The target is holo-[acyl-carrier-protein] synthase from Pseudomonadota, the enzyme that attaches a phosphopantetheine arm to acyl carrier protein. Its site consists mainly of exposed β-strands and a neighboring helix.

Target sequence: MVIARIEQSLLRFGERFEQRVFTREELRQAQARGNKARRLAMLFAAKEAVSKALGTGFHQGVAASHIEIIHQPSGKPEVTLHAGAARAAERLGVDIVHVSLTDDDGVAMAFAVAEIIGITESGEG

The binder is a 67-residue miniprotein that pairs its second strand with a target strand and rests its second helix against the sheet.

Starting binder sequence: DPYIRRALRRLVRSFEEEAKGMTVTEAVQTFLARLHEFVIENAVTEELEAELEVNGRRVRAYAVKNH

Here is the predicted structure of the unmutated complex.
């Protein structure tokens, strides 16, 4: 379970793990609303979904910290790509990534949709 | 699960027709909601991916569910 894995990592590695995976603003928002471990697990699932929608996963220079997901005042999550993820998006012709995240029965779920504007050389399938 | 994959393909094809009257951004946001509902309604337990075309643009979608 992704939530349990995040909780276990927090217990073993603490702030170092948090700072490696999440941005300062992500951590601030997660701390502000309670149940931090649950919120971070949902964010991690969302980062994974975004990385897959990009076509890279956490490979090709893309790290979780490069994918920032911040909730707007309306509650809508917004994706901003940095560093290796931004470079990968440009290389692969990905313009905008939209994301939705939720917790259902203790399972973190995330949905990502990438708009692709690049040339047709991206995968066959 | 072949039932899920077949149902997902039907959703994609139906949505591509519906999306012809939408901007790409509208279509993407709408499909995101439809994919979320699909996962819940069908109790999907696997990762899903789909690719669709909206107004000549390719759109790639992915759903992650971790236990």
């Amino acid at each position: 379970m992704v939530i349990a894995r995040i909780e276990q990592s927090l217990l073993r590695f603490g702030e170092r793990f948090e700072q490696r995976v999440f941005t300062r603003e992500e951590l601030r928002q997660a701390q502000a609303r309670g149940n931090k471990a649950r919120r971070l697990a949902m964010l991690f699932a969302a980062k994974e979904a975004v990385s897959k929608a990009l076509g890279t996963g956490f490979h090709q220079g893309v790290a979780a910290s490069h994918i920032e997901i911040i909730h707007q005042p309306s509650g809508k999550p917004e994706v901003t790509l940095h560093a290796g993820a931004a470079r990968a998006a440009e290389r692969l012709g990905v313009d905008i990534v939209h994301v939705s995240l939720t917790d259902d029965d203790g399972v973190a779920m995330a949905f990502a949709v990438a708009e692709i504007i690049g040339i047709t050389e991206s995968g066959e399938g | 699960d072949p039932y899920i994959r077949r149902a997902l393909r039907r959703l994609v094809r139906s949505f591509e027709e519906e999306a012809k009257g939408m901007t790409v951004t509208e279509a993407v946001q709408t499909f995101l909601a439809r994919l979320h509902e699909f996962v819940i309604e069908n109790a999907v337990t696997e990762e899903l991916e789909a690719e669709l075309e909206v107004n000549g643009r390719r759109v790639r979608a992915y759903a992650v569910k971790n236990h």

All structures and outcomes here are computed predictions, and none has been measured in an experiment. Each round compares a variant with the parent sequence, the best design so far, and every substitution is in the binder.

## Round 1: position 36

Problem: What does p.His36Glu do in the binder's interface helix?

Solution: It is predicted to be tolerated, without a gain, so the parent sequence stays. Like histidine, glutamate lies against target Thr102 and Phe111, and it adds a hydrogen bond to target Ser100. The cost of taking a carboxylate partly out of water may offset that bond.

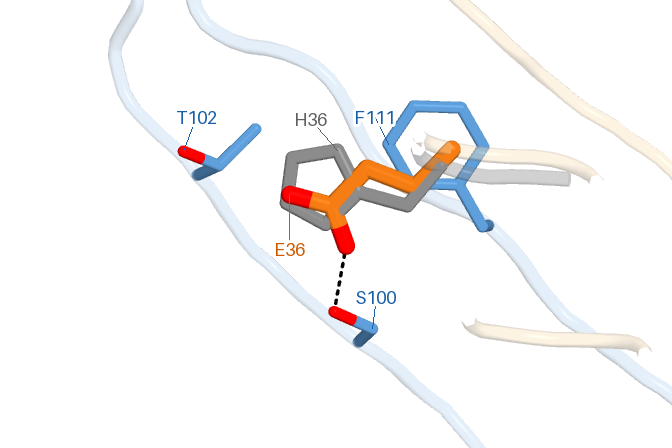
The p.His36Glu substitution, with the old side chain in gray, the new one in orange, and target Ser100, Thr102 and Phe111 in blue. Here and below, any dashes link polar atoms that lie close in one sampled model; a bond that most other predictions lack is treated as absent in the text.

## Round 2: position 67

Problem: How does p.His67Ile fare at the binder's C-terminus?

Solution: It comes out level in the prediction and is not kept. Histidine rests on target Val107, whereas isoleucine only grazes target Met1 and Ile3. Elsewhere, binder Arg58 gains contact with target Ile119. The terminal side chain seems to contribute little.

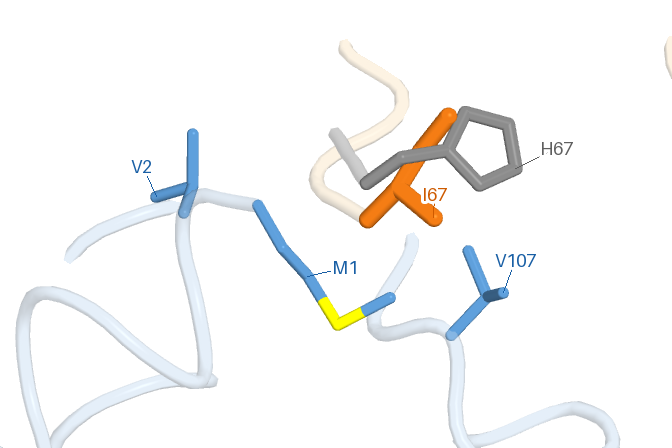
Binder p.His67Ile near target Met1, Val2 and Val107.

## Round 3: position 58

Problem: What happens when p.Arg58Pro puts proline in the pairing strand?

Solution: Predicted binding is about the same, and arginine stays. Both residues touch target Ile116 and form a backbone hydrogen bond with it. Proline often disrupts strands because it lacks an amide hydrogen, but here the pairing survives.

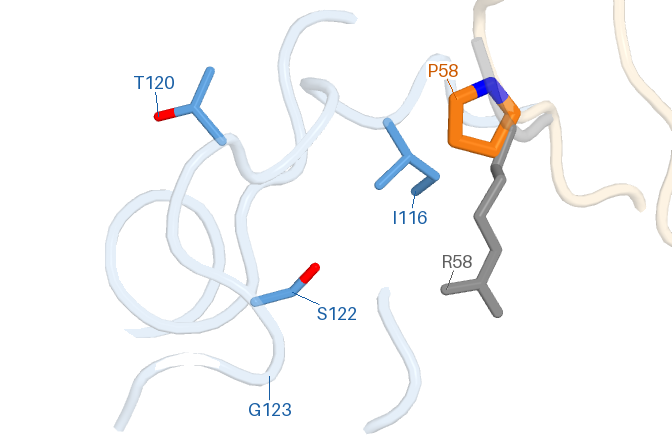
Binder p.Arg58Pro with target Ile116 and Thr120.

## Round 4: position 63

Problem: What follows from enlarging a mid-strand side chain with p.Ala63Phe?

Solution: The substitution is computed to be neutral and is set aside. The ring keeps alanine's contact with target Phe111 and also reaches target Met109. There appears to be room on this nonpolar patch, but filling it brings no evident benefit.

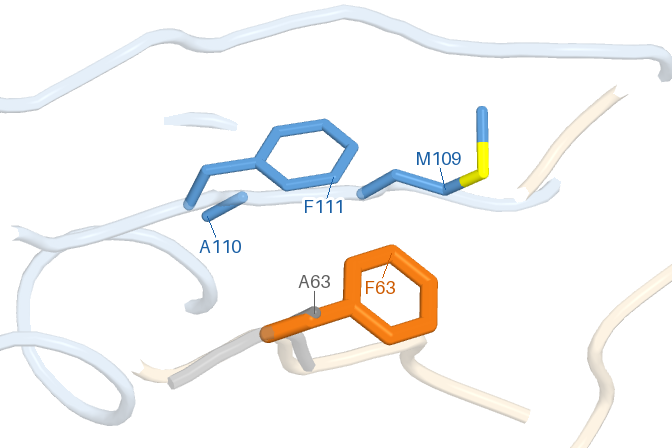
Binder p.Ala63Phe beside target Met109, Ala110 and Phe111.

## Round 5: positions 36, 58 and 66

Problem: How does p.His36Tyr/p.Arg58Tyr/p.Asn66Val, spanning helix and strand, compare with the parent sequence?

Solution: It is predicted to bind worse and is dropped. Binder Tyr36 keeps histidine's contacts and adds target Met109, while Tyr58 still pairs with target Ile116. Binder Val66 retains the backbone bond to target Ala108 but leaves target Val2 for Met42, Ala45, Ala108 and Met109. Binder Val64 loses contact with target Glu48. These contacts do not clearly explain the decline, and no single substitution can be blamed.

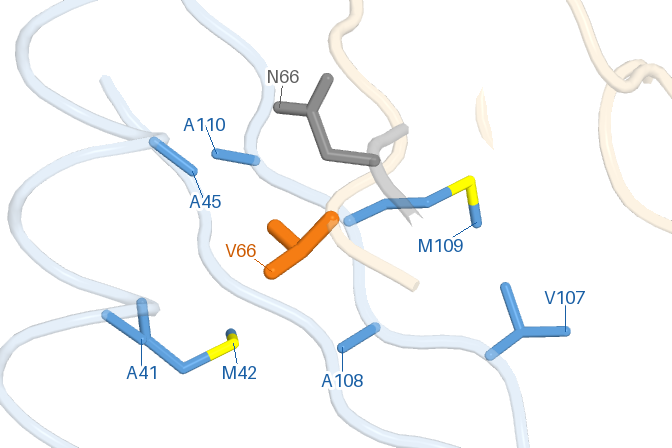
Binder p.Asn66Val among target Met42, Ala45, Ala108 and Met109.

## Round 6: position 29

Problem: What is the effect of adding a negative charge to the helix with p.Gln29Glu?

Solution: It is predicted to be tolerated, but is not adopted. Glutamine only brushes target Lys76 and His98, and glutamate settles more fully against His98. No salt bridge to the lysine appears, which may be why the charge adds little.

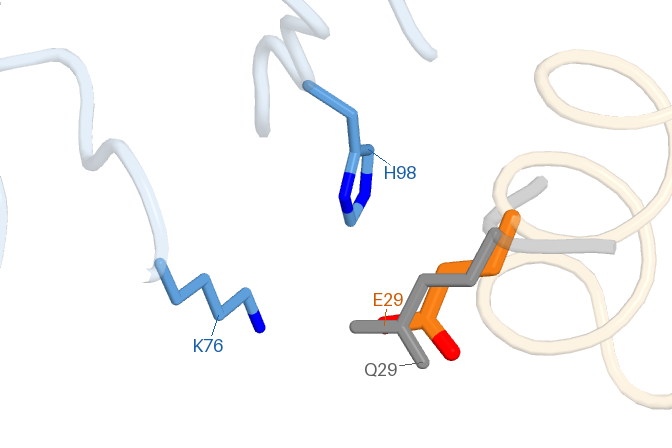
Binder p.Gln29Glu near target Lys76 and His98.

## Round 7: position 60

Problem: How does the strand respond to p.Arg60Val?

Solution: The variant ties with the parent sequence in the prediction, and arginine remains. Valine still touches target Ala53, but loses the hydrogen bonds to the backbone of target Ala53 and Leu54, the contact with Ile116 and the backbone pairing with Ala114. The contacts do not explain why so much can go at no apparent cost.

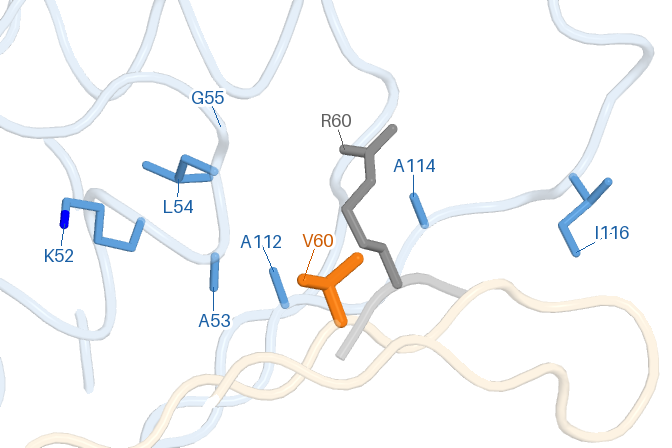
Binder p.Arg60Val with target Ala53, Leu54, Ala114 and Ile116.

## Round 8: position 58

Problem: What comes of trading charge for a nonpolar side chain with p.Arg58Leu?

Solution: Binding is expected to be similar, so the parent sequence stands. Leucine keeps the backbone bond to target Ile116 without nestling against that residue, and binder Arg60 loses its packing against target Ala53. As with proline, the backbone seems to matter more here than the side chain.

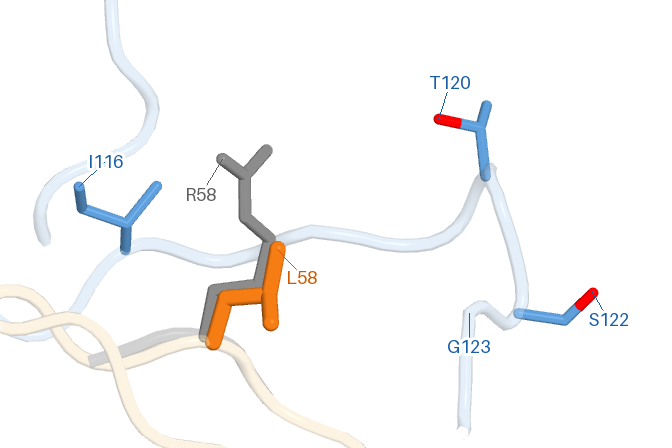
Binder p.Arg58Leu with target Ile116 and Thr120.

## Round 9: position 57

Problem: What does the charge reversal p.Arg57Glu do early in the strand?

Solution: It is predicted to be damaging and is rejected. Arginine forms salt bridges with target Asp95 and Glu115. The variant cannot be placed reliably on the target, so its contacts are unknown, but repulsion between the new carboxylate and those acidic residues is a plausible cause.

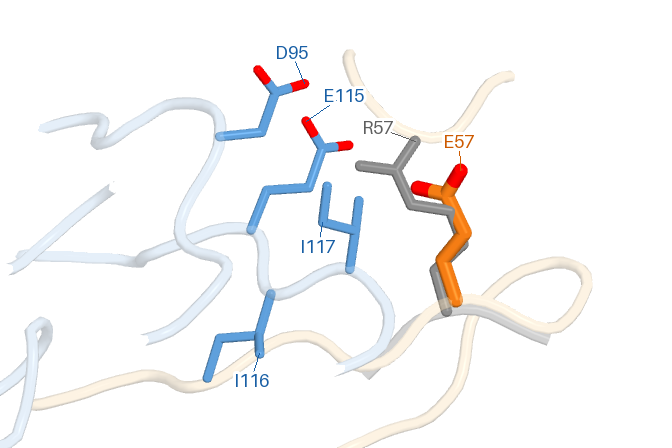
Binder p.Arg57Glu with target Asp95 and Glu115.

## Round 10: position 28

Problem: How does a polar residue fare in the helix with p.Val28Asn?

Solution: The computed result is essentially unchanged, and valine stays. Asparagine sits against target His98 and Val113, just as valine does. The two are roughly alike in size, which suggests that valine's nonpolar character is not essential here.

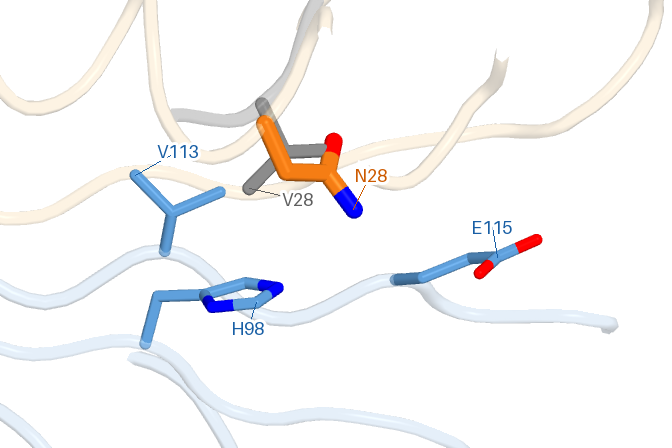
Binder p.Val28Asn facing target His98, Val113 and Glu115.

## Round 11: position 66

Problem: What does p.Asn66Arg bring to the far end of the strand?

Solution: It is computed to be neutral and is not carried forward. Arginine preserves the backbone bond to target Ala108, exchanges contact with target Val2 for Ala45, and forms a salt bridge with target Glu48. Immobilizing a long, well-hydrated side chain may cost as much as the bridge returns.

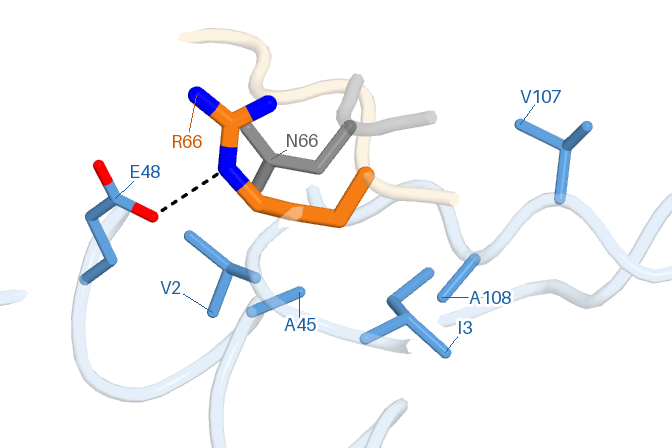
Binder p.Asn66Arg among target Val2, Ala45, Glu48 and Ala108.

## Round 12: position 32

Problem: What happens when p.Leu32Ile moves a side-chain branch in the middle of the helix?

Solution: It is predicted to be tolerated, with no advantage, and leucine is retained. Isoleucine holds on to target Ser100, Phe111 and Val113 but no longer reaches His98, Val99 or Ala112. Covering the center of this patch may be enough.

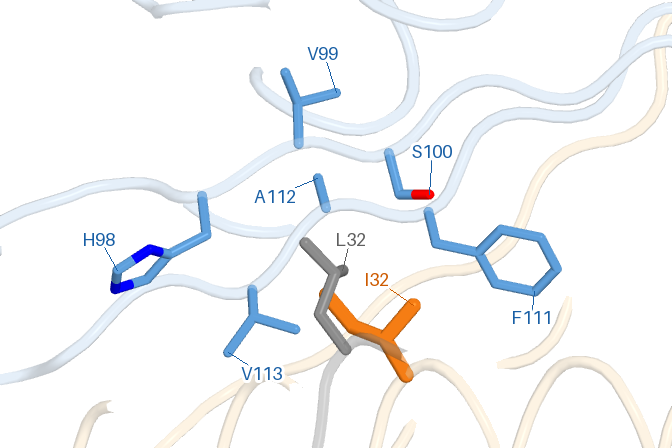
Binder p.Leu32Ile over target His98, Ser100, Phe111 and Val113.

## Round 13: position 25

Problem: What is the result of p.Thr25Tyr near the start of the helix?

Solution: The prediction puts it even with the parent sequence, which stays. Threonine makes only glancing contact with target His98 and Glu115, while tyrosine leans on His98 and hydrogen-bonds to target Lys76. At the rim of an interface, such a bond may simply replace one to water.

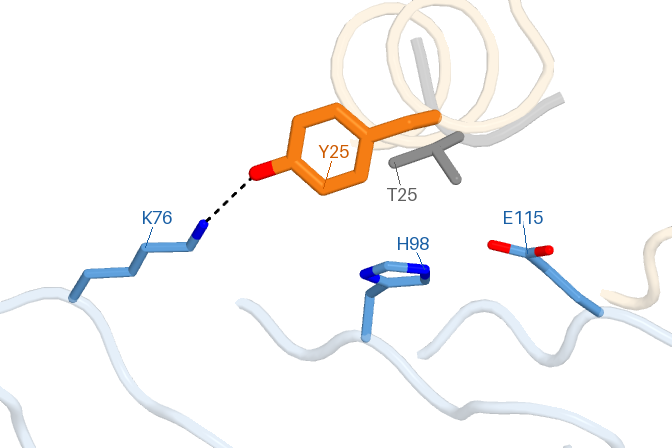
Binder p.Thr25Tyr near target Lys76, His98 and Glu115.

## Round 14: positions 39, 58 and 61

Problem: Where does p.Val39Phe/p.Arg58Lys/p.Ala61Ser leave the design?

Solution: It comes out behind in the prediction and is discarded. In the binder's helix, Phe39 keeps contact with target Phe111 and adds Met109. In its strand, Lys58 still pairs with target Ile116, and Ser61 still meets target Val113. Crowding by the ring or burial of the serine hydroxyl could be responsible, but the contacts reveal no clear cause.

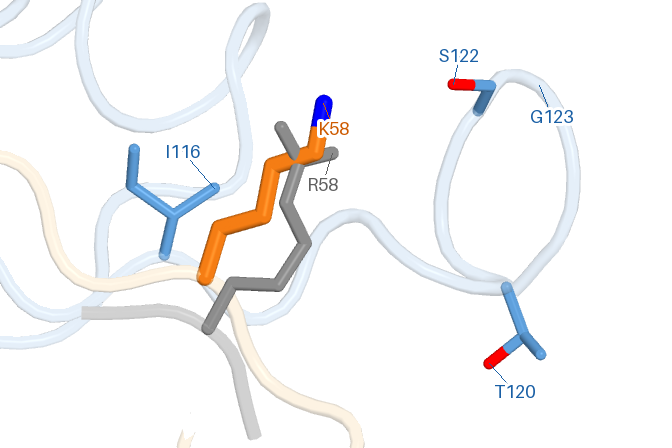
Binder p.Arg58Lys with target Ile116 and Thr120.

## Round 15: positions 35, 36 and 57

Problem: What is the combined effect of p.Leu35Phe/p.His36Glu/p.Arg57Asn?

Solution: The variant is predicted to bind better and becomes the parent sequence. Binder Phe35 only skims target Phe111, which leucine contacts more fully. Binder Glu36 hydrogen-bonds to target Ser100 and stays against Phe111, though no longer against Thr102. Binder Asn57 gives up the salt bridges to target Asp95 and Glu115 for a hydrogen bond and close contact with Glu115.

Since p.His36Glu alone is neutral in round 1, the gain probably involves one of the other substitutions, or an interplay among them.

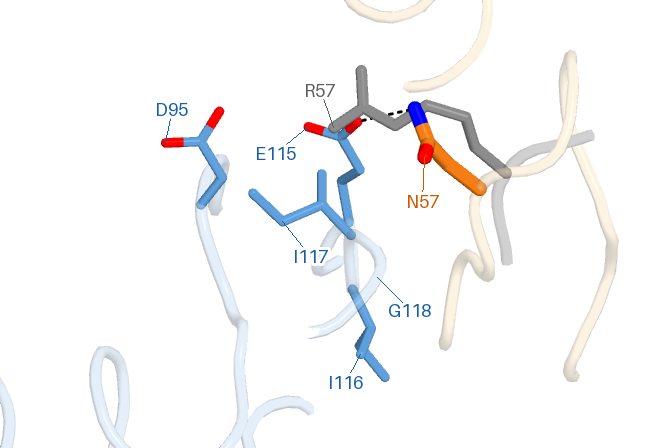
Binder p.Arg57Asn near target Asp95, Glu115 and Ile117.

## Round 16: position 65

Problem: How does p.Lys65Ile fare in the strand of the new parent sequence?

Solution: It is computed to be favorable and is kept. Lysine lies across target Val107 and Met109, whereas isoleucine engages Met109 alone. Elsewhere, binder Phe35, Ile40 and Asn66 gain contact with target Phe111, Met109 and Ile3, respectively. A β-branched, uncharged residue plausibly suits both the strand and this nonpolar surface, helping the helix settle alongside.

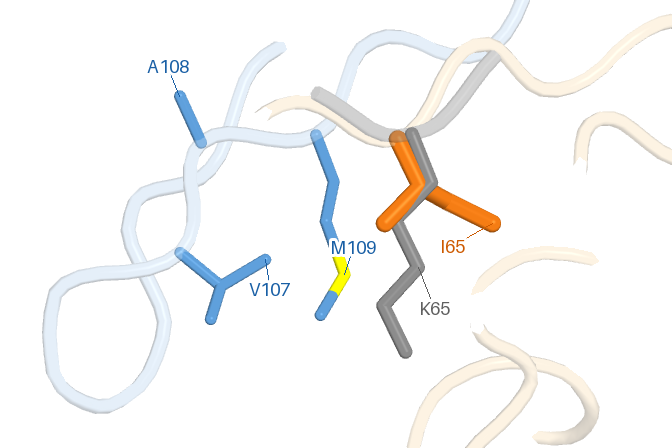
Binder p.Lys65Ile beside target Val107, Ala108 and Met109.

## Round 17: position 59

Problem: What happens when p.Val59Thr replaces a methyl group with a hydroxyl in the strand?

Solution: The variant is expected to be a weaker binder, so valine stays. Valine rests against target Glu115, while threonine makes only faint contact with target Val113, Ala114 and Glu115. Their shapes are nearly the same, so the added polarity may be what loosens the fit.

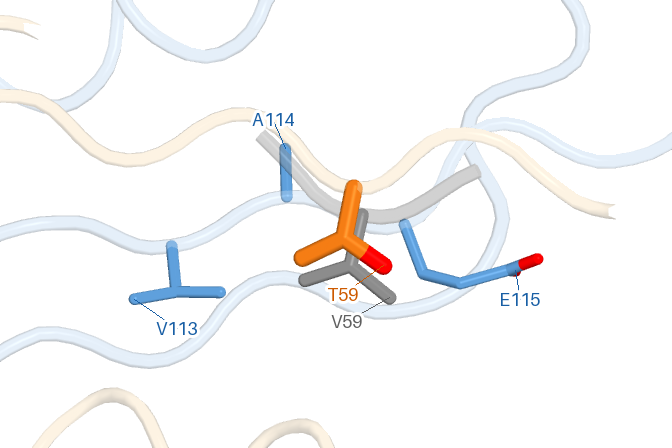
Binder p.Val59Thr alongside target Val113, Ala114 and Glu115.

## Round 18: position 28

Problem: What follows from shortening a helix side chain with p.Val28Ala?

Solution: It comes out far ahead in the prediction and becomes the parent sequence. Valine contacts target His98 and Val113, whereas alanine meets target Glu115. That glutamate gains a hydrogen bond from binder Thr25 and loses its interactions with binder Asn57 and Val59.

The smaller side chain may let the helix seat more comfortably on the sheet. The neutral result for asparagine, although from an earlier parent sequence, fits the idea that size matters more than polarity here.

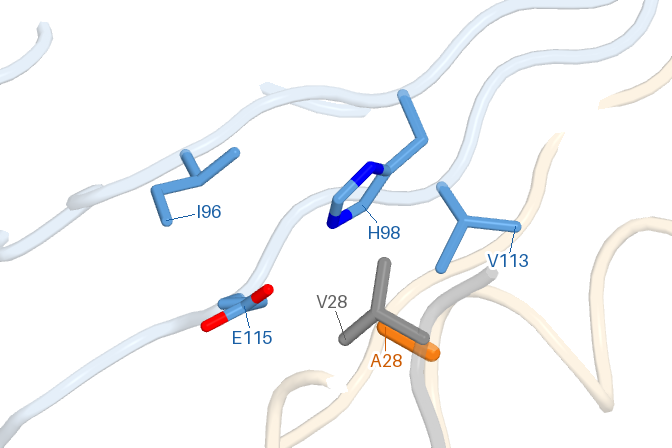
Binder p.Val28Ala facing target His98, Val113 and Glu115.

## Round 19: position 57

Problem: What does an aromatic ring do early in the strand with p.Asn57Tyr?

Solution: It is predicted to be tolerated, without improvement, and is not kept. Asparagine now lies against target Ile117, and tyrosine does the same. Farther along, binder Asn66 gains a hydrogen bond to the backbone of target Met1. The ring finds no new partner, which may explain the tie.

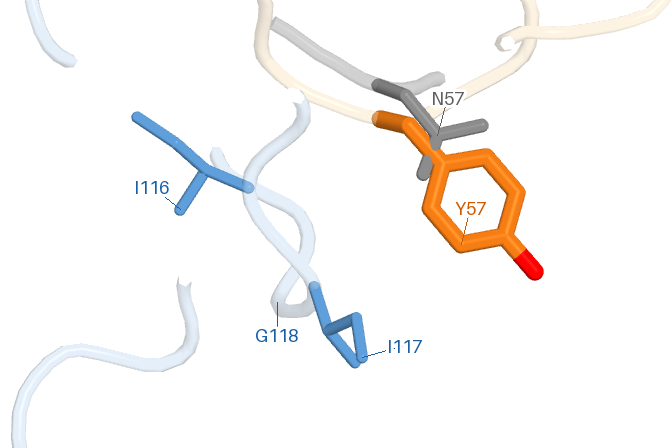
Binder p.Asn57Tyr beside target Ile116, Ile117 and Gly118.

## What the predictions favor

The best design is the round 18 variant, p.Val28Ala/p.Leu35Phe/p.His36Glu/p.Arg57Asn/p.Lys65Ile. It is predicted to bind far better than the starting design, and its interface is modelled with confidence.

Final binder sequence: DPYIRRALRRLVRSFEEEAKGMTVTEAAQTFLARFEEFVIENAVTEELEAELEVNGNRVRAYAVINH

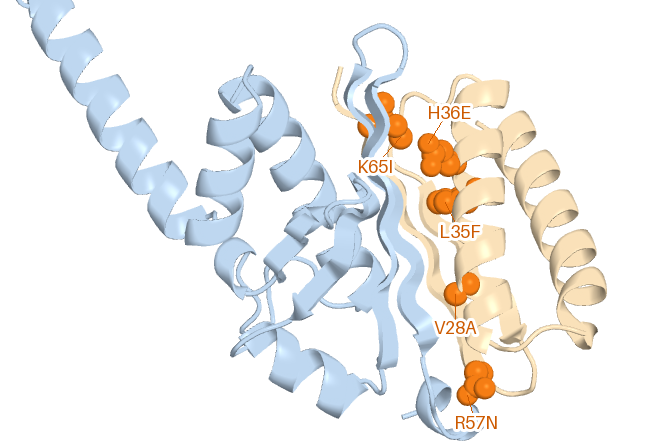
The final complex, with the target in pale blue, the binder in pale orange and the side chains that differ from the start as orange spheres.

The predictions favor a binder that extends the target's sheet. Binder Arg58, Arg60, Tyr62, Val64 and Asn66 form backbone hydrogen bonds with target Ile116, Ala114, Ala112, Ala110 and Ala108, respectively. Binder positions 58, 60 and 66 accept quite different side chains, while nonpolar, β-branched residues are preferred at 59 and 65.

On the binder's helix, the largest predicted gain comes from a small residue at 28. Nonpolar side chains at 32, 35, 39 and 40 cover the patch formed by target Met109, Phe111 and Val113. Polar partners border it, with binder Thr25 bonding to target Glu115 and binder Glu36 to target Ser100 and Thr102.

The predictions argue against an acidic residue at binder position 57, near target Asp95 and Glu115, and against threonine at 59. They also disfavor the combinations in rounds 5 and 14, without singling out a cause. Extra bulk or an extra polar bond is often merely neutral, so the computed preference appears to be for a well-seated helix beside a paired strand over simply adding contacts.